# Tuning a minibinder against the toxin RelE

The target was the addiction module toxin RelE, from the DPANN group.

Target sequence: MEYKIRFTPFFEKQLKKLKRKDKNLFDRLTKKLKEIRQNPEHYKPLRNVLKGNRRAHLDPFIIIFDVKEDLIAVHYVKNHDKSY

Starting binder sequence: MNLSLSEVQSLMDRMVAAGKSKEEIKRILRRLLSEEDKRAFVEDGLGDFLIDYLKSFGFGEDDLKEIFKQ

Co-folded model of the target and the binder:
Amino acid sequence: MEYKIRFTPFFEKQLKKLKRKDKNLFDRLTKKLKEIRQNPEHYKPLRNVLKGNRRAHLDPFIIIFDVKEDLIAVHYVKNHDKSY
Amino acid sequence: MNLSLSEVQSLMDRMVAAGKSKEEIKRILRRLLSEEDKRAFVEDGLGDFLIDYLKSFGFGEDDLKEIFKQ
């Protein structure tokens, strides 16, 4: 199945800021997004506060997205620190 | 008009939902995407995601050349 990947306006702002501040990490993040697009079902759905959403890890980030049919919506990234 | 990637993706969704033909969608996108928009997508590093989104709706390389050609 070929997936569509789209961004929320909030995530797009995060990407543009990242490109200006850390081009290397931006490039790594965009490569990870292409990897997610190829096999989003690899990432398990979350149960609790982020019910239905999935996460992918790219140090220092966790990428939060969901999958409905063939559409991947990327919502935001947050820092991958231990709290929570 | 200065369109962000997420705005173009939303516009695509609405045009497809409205039943617009591929040819009509190409003409609309060609008129709406200014030279500044096209340059900004490349400079932002987001052009590939726009291309991939359009391909997912069945637009081929020739269609994309029409949309992005001035």

All structures and binding effects described here were predicted by computer, not measured in a lab.

## 1. S to G at position 56

Changing S to G at position 56 was flagged as a predicted gain in affinity over the starting design. In the binder's fourth helix, S56 had rested against the target's K4, which glycine only grazed. Elsewhere, binder Y53 picked up a contact with target L71, and binder S10 lost its hydrogen bond to target R6. Removing the side chain may have let the helix settle differently against the target. This mutant became the running best.

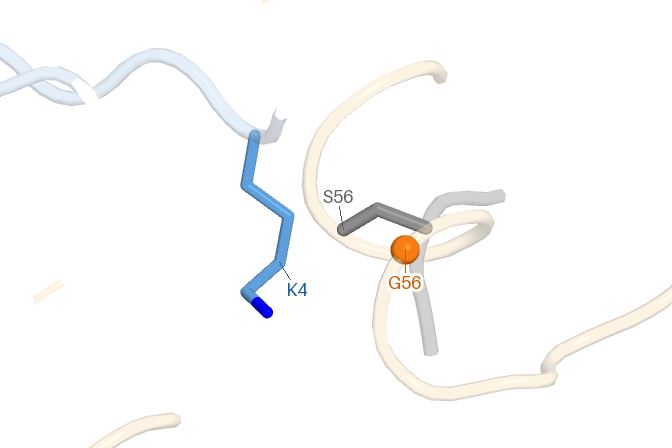
S to G at position 56, with the old side chain in gray, the new residue in orange and the target's K4 in blue. Dashes in these pictures mark polar contacts in a single prediction; the text counts only contacts that most of the models share.

## 2. F to M at position 49

The mutant with F to M at position 49 was predicted to bind far less strongly than the running best. From the fourth helix, binder F49 had nestled among target I5, F7, T30, L33 and K34. With methionine, the binder could not be placed reliably. A flexible chain, though hydrophobic, probably filled this patch less well than a flat, rigid ring. F49 stayed.

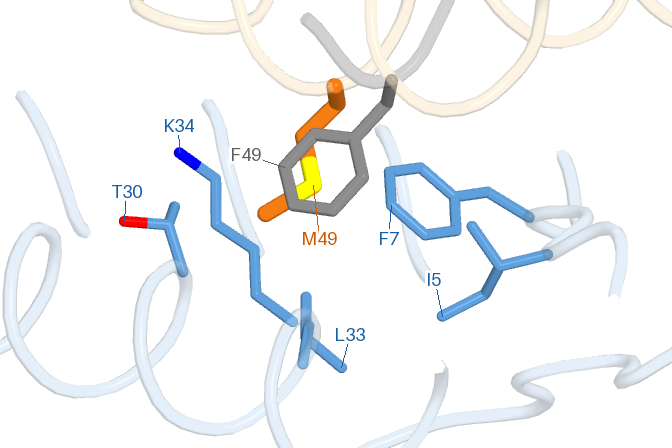
F to M at position 49, with target I5, F7, T30, L33 and K34.

## 3. F to Y at position 57

In the modelled complex, F to Y at position 57 enhanced affinity. Both rings lay against the target's K4 from the binder's fourth helix, while binder F49 lost its contact with target I5. The contacts did not explain the gain, though a ring with a polar hydroxyl might suit lysine, with its greasy stem and charged tip. Y57 joined G56 in the running best.

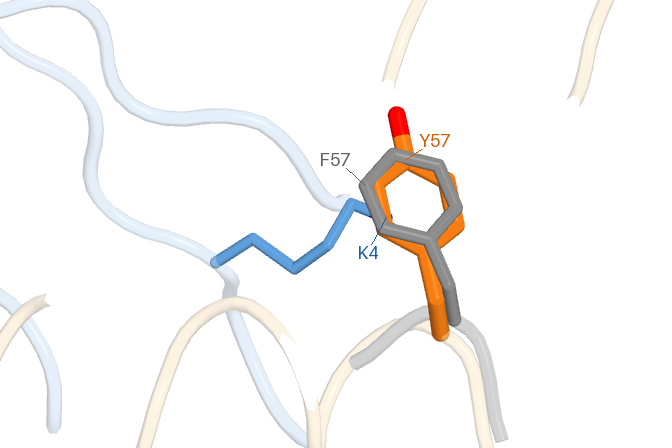
F to Y at position 57, beside target K4.

## 4. Y to Q at position 57

Y to Q at position 57 drew a flag for a large predicted loss of affinity. The binder's tyrosine had leaned on target K4, and glutamine left no dependable bound arrangement. Glutamine can form hydrogen bonds but has no broad, flat face, suggesting that polarity could not stand in for the ring. The change was dropped.

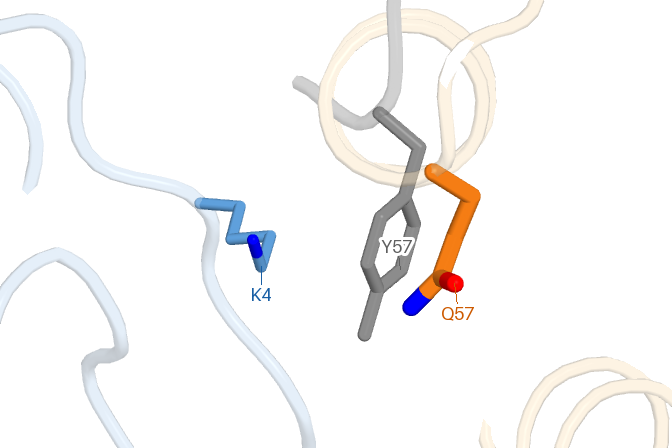
Y to Q at position 57, with target K4.

## 5. F to Y at position 49

With F to Y at position 49, computed binding seemed far weaker than in the running best. Binder F49 had sat against target F7, T30, L33 and K34, whereas the mutant had no convincing fit. The added hydroxyl may have crowded this largely nonpolar site or been buried without a partner. Together with the methionine result, this pointed to a site particular about both shape and polarity. Phenylalanine was kept.

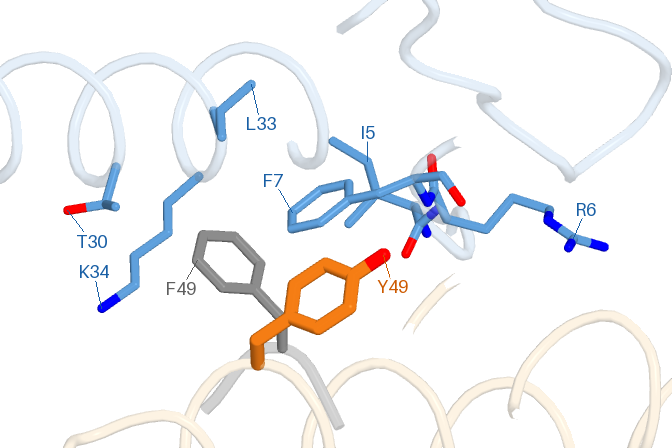
F to Y at position 49, overlaid on the earlier design's pose, with target I5, R6, F7, T30, L33 and K34.

## 6. Y to H at position 57

Y to H at position 57 was an affinity-reducing change in the prediction. Histidine still lay against target K4, as tyrosine had, and binder F49 regained its contact with target I5. The smaller ring probably offered the lysine less surface, which would fit the larger aromatics being favored and ringless glutamine faring worst. Y57 remained.

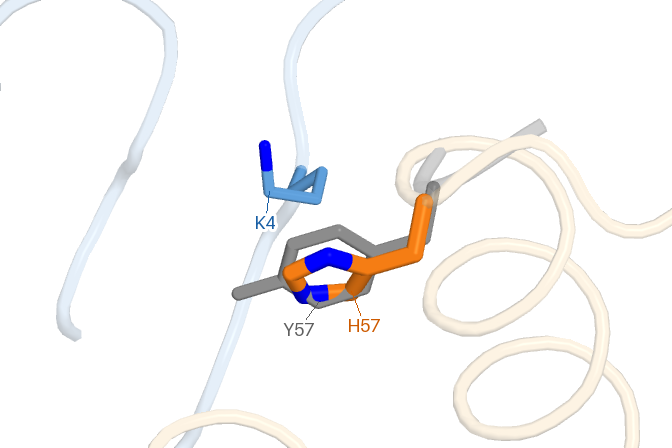
Y to H at position 57, next to target K4.

## 7. S to D at position 10

The prediction flagged S to D at position 10 as a possible affinity gain. In the binder's first helix, S10 had only brushed target R6, but aspartate formed a salt bridge with it. Binder D13, about a helical turn away, already paired with that arginine, so the added negative charge likely reinforced an existing attraction. D10 was carried forward.

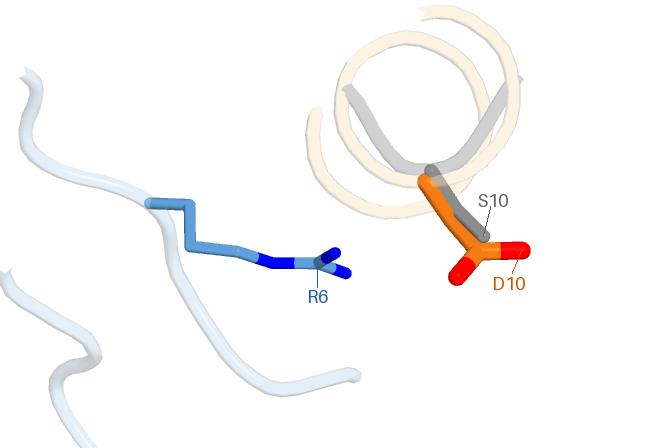
S to D at position 10, with target R6.

## 8. D to N at position 52

The mutant carrying D to N at position 52 was expected to bind much less strongly than the running best. Binder D52, in the fourth helix, had made only glancing contact with target R37, yet asparagine left the binder's placement uncertain. So faint a contact hardly explained the loss. Because the side chains are similar in size, the missing negative charge, which can act at a distance, was a plausible cause. D52 stayed.

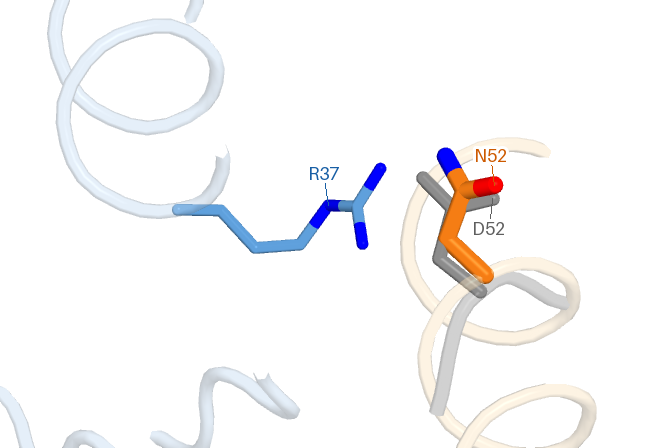
D to N at position 52, superimposed on the earlier design's pose, with target R37.

## 9. L to E at position 46

For the modelled complex, L to E at position 46 sharply reduced affinity. Binder L46, also in the fourth helix, had packed against target E12, and no trustworthy complex emerged with glutamate. The change probably traded a nonpolar contact for repulsion between like charges. It was not kept.

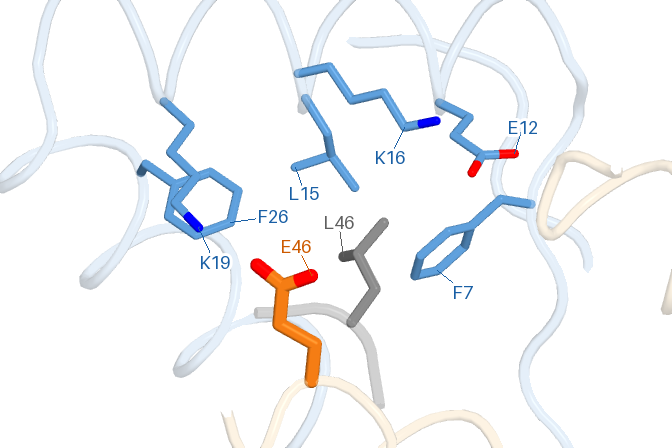
L to E at position 46, laid over the earlier design's pose, with target F7, E12, L15, K16, K19 and F26.

## 10. E to D at position 43

E to D at position 43 was flagged as making little difference to predicted affinity. In the binder's third helix, either residue made a backbone hydrogen bond with target K19. A bond through the backbone need not depend on side-chain length, which may explain the tolerance. The running best retained E43.

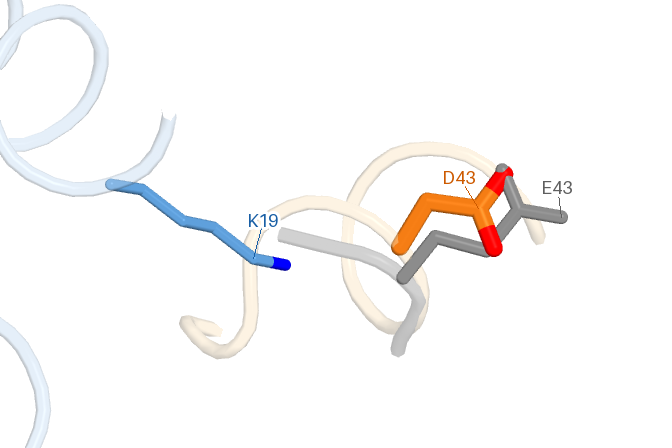
E to D at position 43, near target K19.

## 11. D to S at position 13

With D to S at position 13, the binder was computed to bind far more weakly than the running best. D13, in its first helix, had formed a salt bridge with target R6, while serine made no lasting contact. Binder D10 also lost its bridge to that arginine, and binder L46 and Y53 lost their packing against target E12 and I5, respectively. These scattered losses suggested that D13 helped hold the whole binder in position, and it was retained.

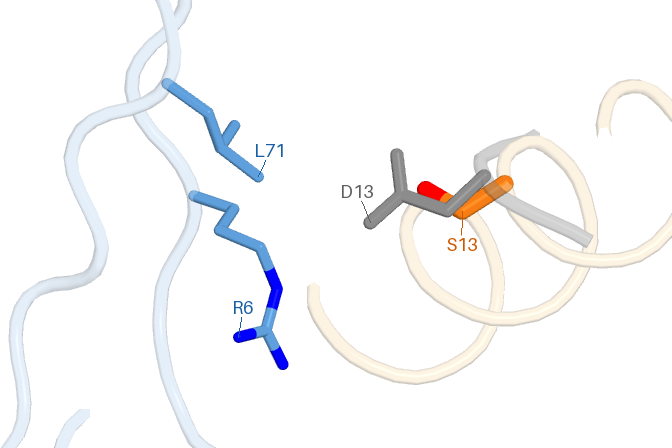
D to S at position 13, with target R6 and L71.

## 12. D to L at position 44

D to L at position 44 lowered the modelled affinity. In the binder's third helix, leucine replaced a salt bridge to target K16 with simple packing and preserved the backbone hydrogen bond with target K19. Binder S6 gained a backbone hydrogen bond with target R6, but binder L46 no longer rested on target E12. Charge pairing apparently suited this lysine-rich stretch better than a greasy contact. D44 stayed.

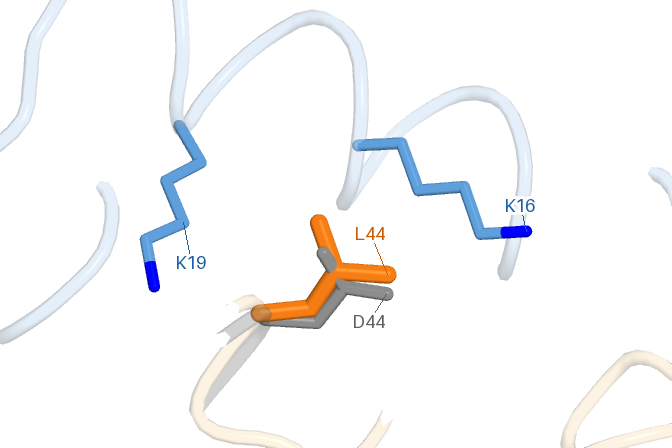
D to L at position 44, with target K16 and K19.

## 13. G to F at position 47

G to F at position 47 earned a flag for a predicted affinity gain. Neither residue, in the binder's fourth helix, touched the target consistently. The mutant also lost a hydrogen bond from binder S4 to target E12 and the backbone bond between binder D44 and target K19, so the contacts did not explain the result. Replacing flexible glycine may have steadied the helix or improved the binder's internal packing. F47 entered the running best.

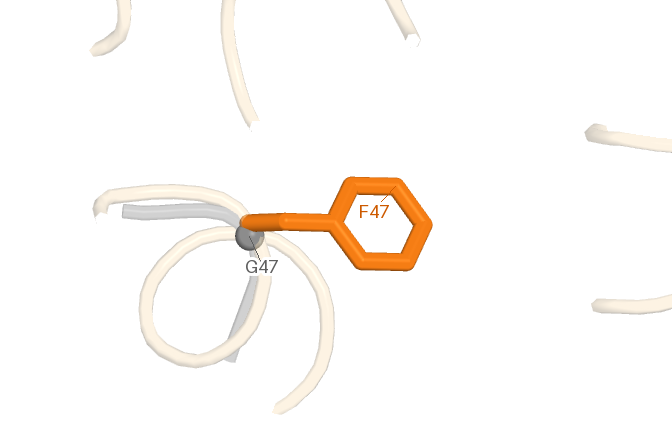
G to F at position 47, with no target residue near enough to draw.

## 14. E to T at position 43

The mutant with E to T at position 43 seemed, by prediction, to bind about as strongly as the running best. By this stage binder E43 only skimmed target K19, and threonine did the same. As aspartate had also been tolerated, neither length nor charge appeared to matter much here. E43 was left in place.

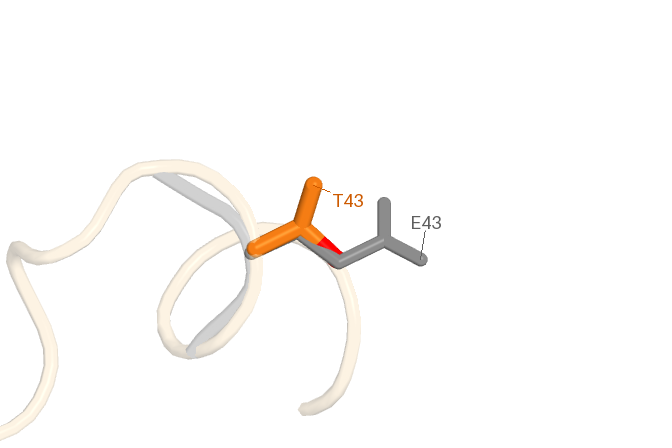
E to T at position 43, with no target residue within drawing range.

## 15. D to E at position 52

In the computed complex, D to E at position 52 was affinity-neutral. Like aspartate, the binder's new glutamate made only marginal contact with target R37. A longer acid was tolerated where neutral asparagine had not been, supporting the inference that charge mattered more than exact shape. The running best kept D52.

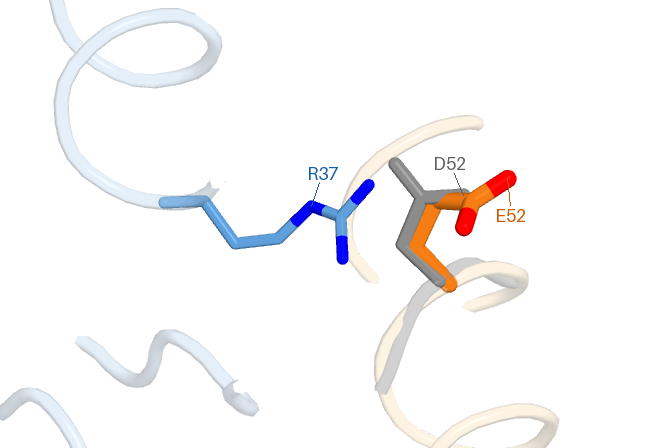
D to E at position 52, with target R37.

## 16. L to V at position 5

L to V at position 5 was flagged as leaving predicted affinity about the same. In the binder's first helix, valine preserved leucine's packing against target F7 and its backbone hydrogen bond with target E12. Binder S4 regained its hydrogen bond to that glutamate, and binder S6 shifted its packing from target P9 to F7 and E12. A smaller hydrophobic side chain seemed sufficient but offered no clear benefit, so L5 stayed.

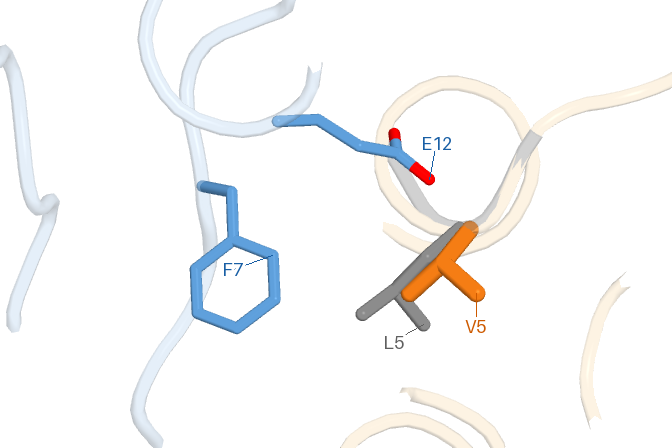
L to V at position 5, with target F7 and E12.

## 17. L to K at position 5

The mutant with L to K at position 5 was predicted to bind far less strongly than the running best. Binder L5 had touched target F7 and made a backbone hydrogen bond with target E12, but lysine gave no reliable binding mode. Leucine and valine are both nonpolar, so the likely cost was burying a charge beside an aromatic ring, even with a glutamate nearby. The change was discarded.

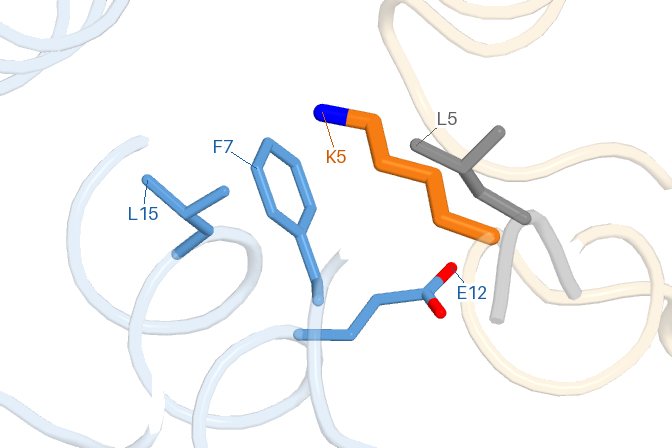
L to K at position 5, placed on the earlier design's pose, with target F7, E12 and L15.

## What the predictions favor for RelE

The overall best design combined S to D at position 10, G to F at position 47, S to G at position 56 and F to Y at position 57. It was predicted to bind far better than the starting design, with a confidently modelled interface.

Final binder sequence: MNLSLSEVQDLMDRMVAAGKSKEEIKRILRRLLSEEDKRAFVEDGLFDFLIDYLKGYGFGEDDLKEIFKQ

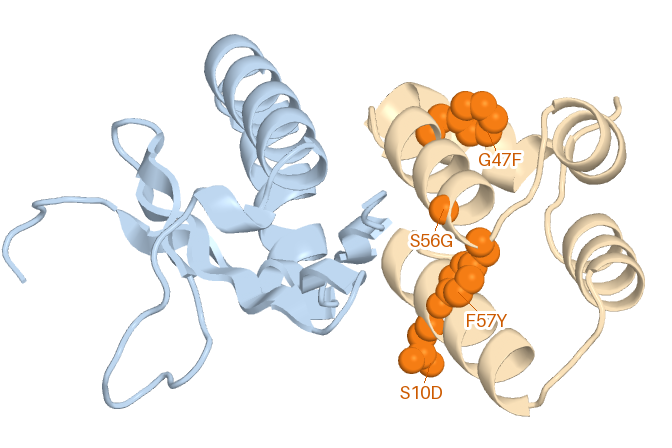
The final complex, with the target in pale blue, the binder in pale orange and side chains that differ from the start as orange spheres.

The binder's first and fourth helices carried most of the interface. The predictions favored phenylalanine at binder position 49, against target F7, T30, L33 and K34, along with leucine or valine at position 5 and leucine at 46. Beside target K4, they favored a large aromatic at binder position 57, preferably tyrosine, and glycine over serine at 56. Binder Y53 lay across target K4, I5, R6 and L71, binder Q9 bonded to the backbone of target I5 and F7, and binder S6 bonded to target E12, though none of these binder positions was varied.

Around that packing, the predictions favored acids facing the target's positive charges: binder D10 and D13 at target R6, binder D44 at target K16, and either acid at binder position 52 near target R37. Binder D48 also paired with target K34 but went untested. Binder position 43 was permissive, and phenylalanine at 47 helped without steady target contact.

The changes to avoid, by these predictions, were putting lysine at binder position 5 or glutamate at 46, removing the negative charge at 13, 44 or 52, shrinking or losing the ring at 57, and replacing F49 even with something as similar as tyrosine or methionine.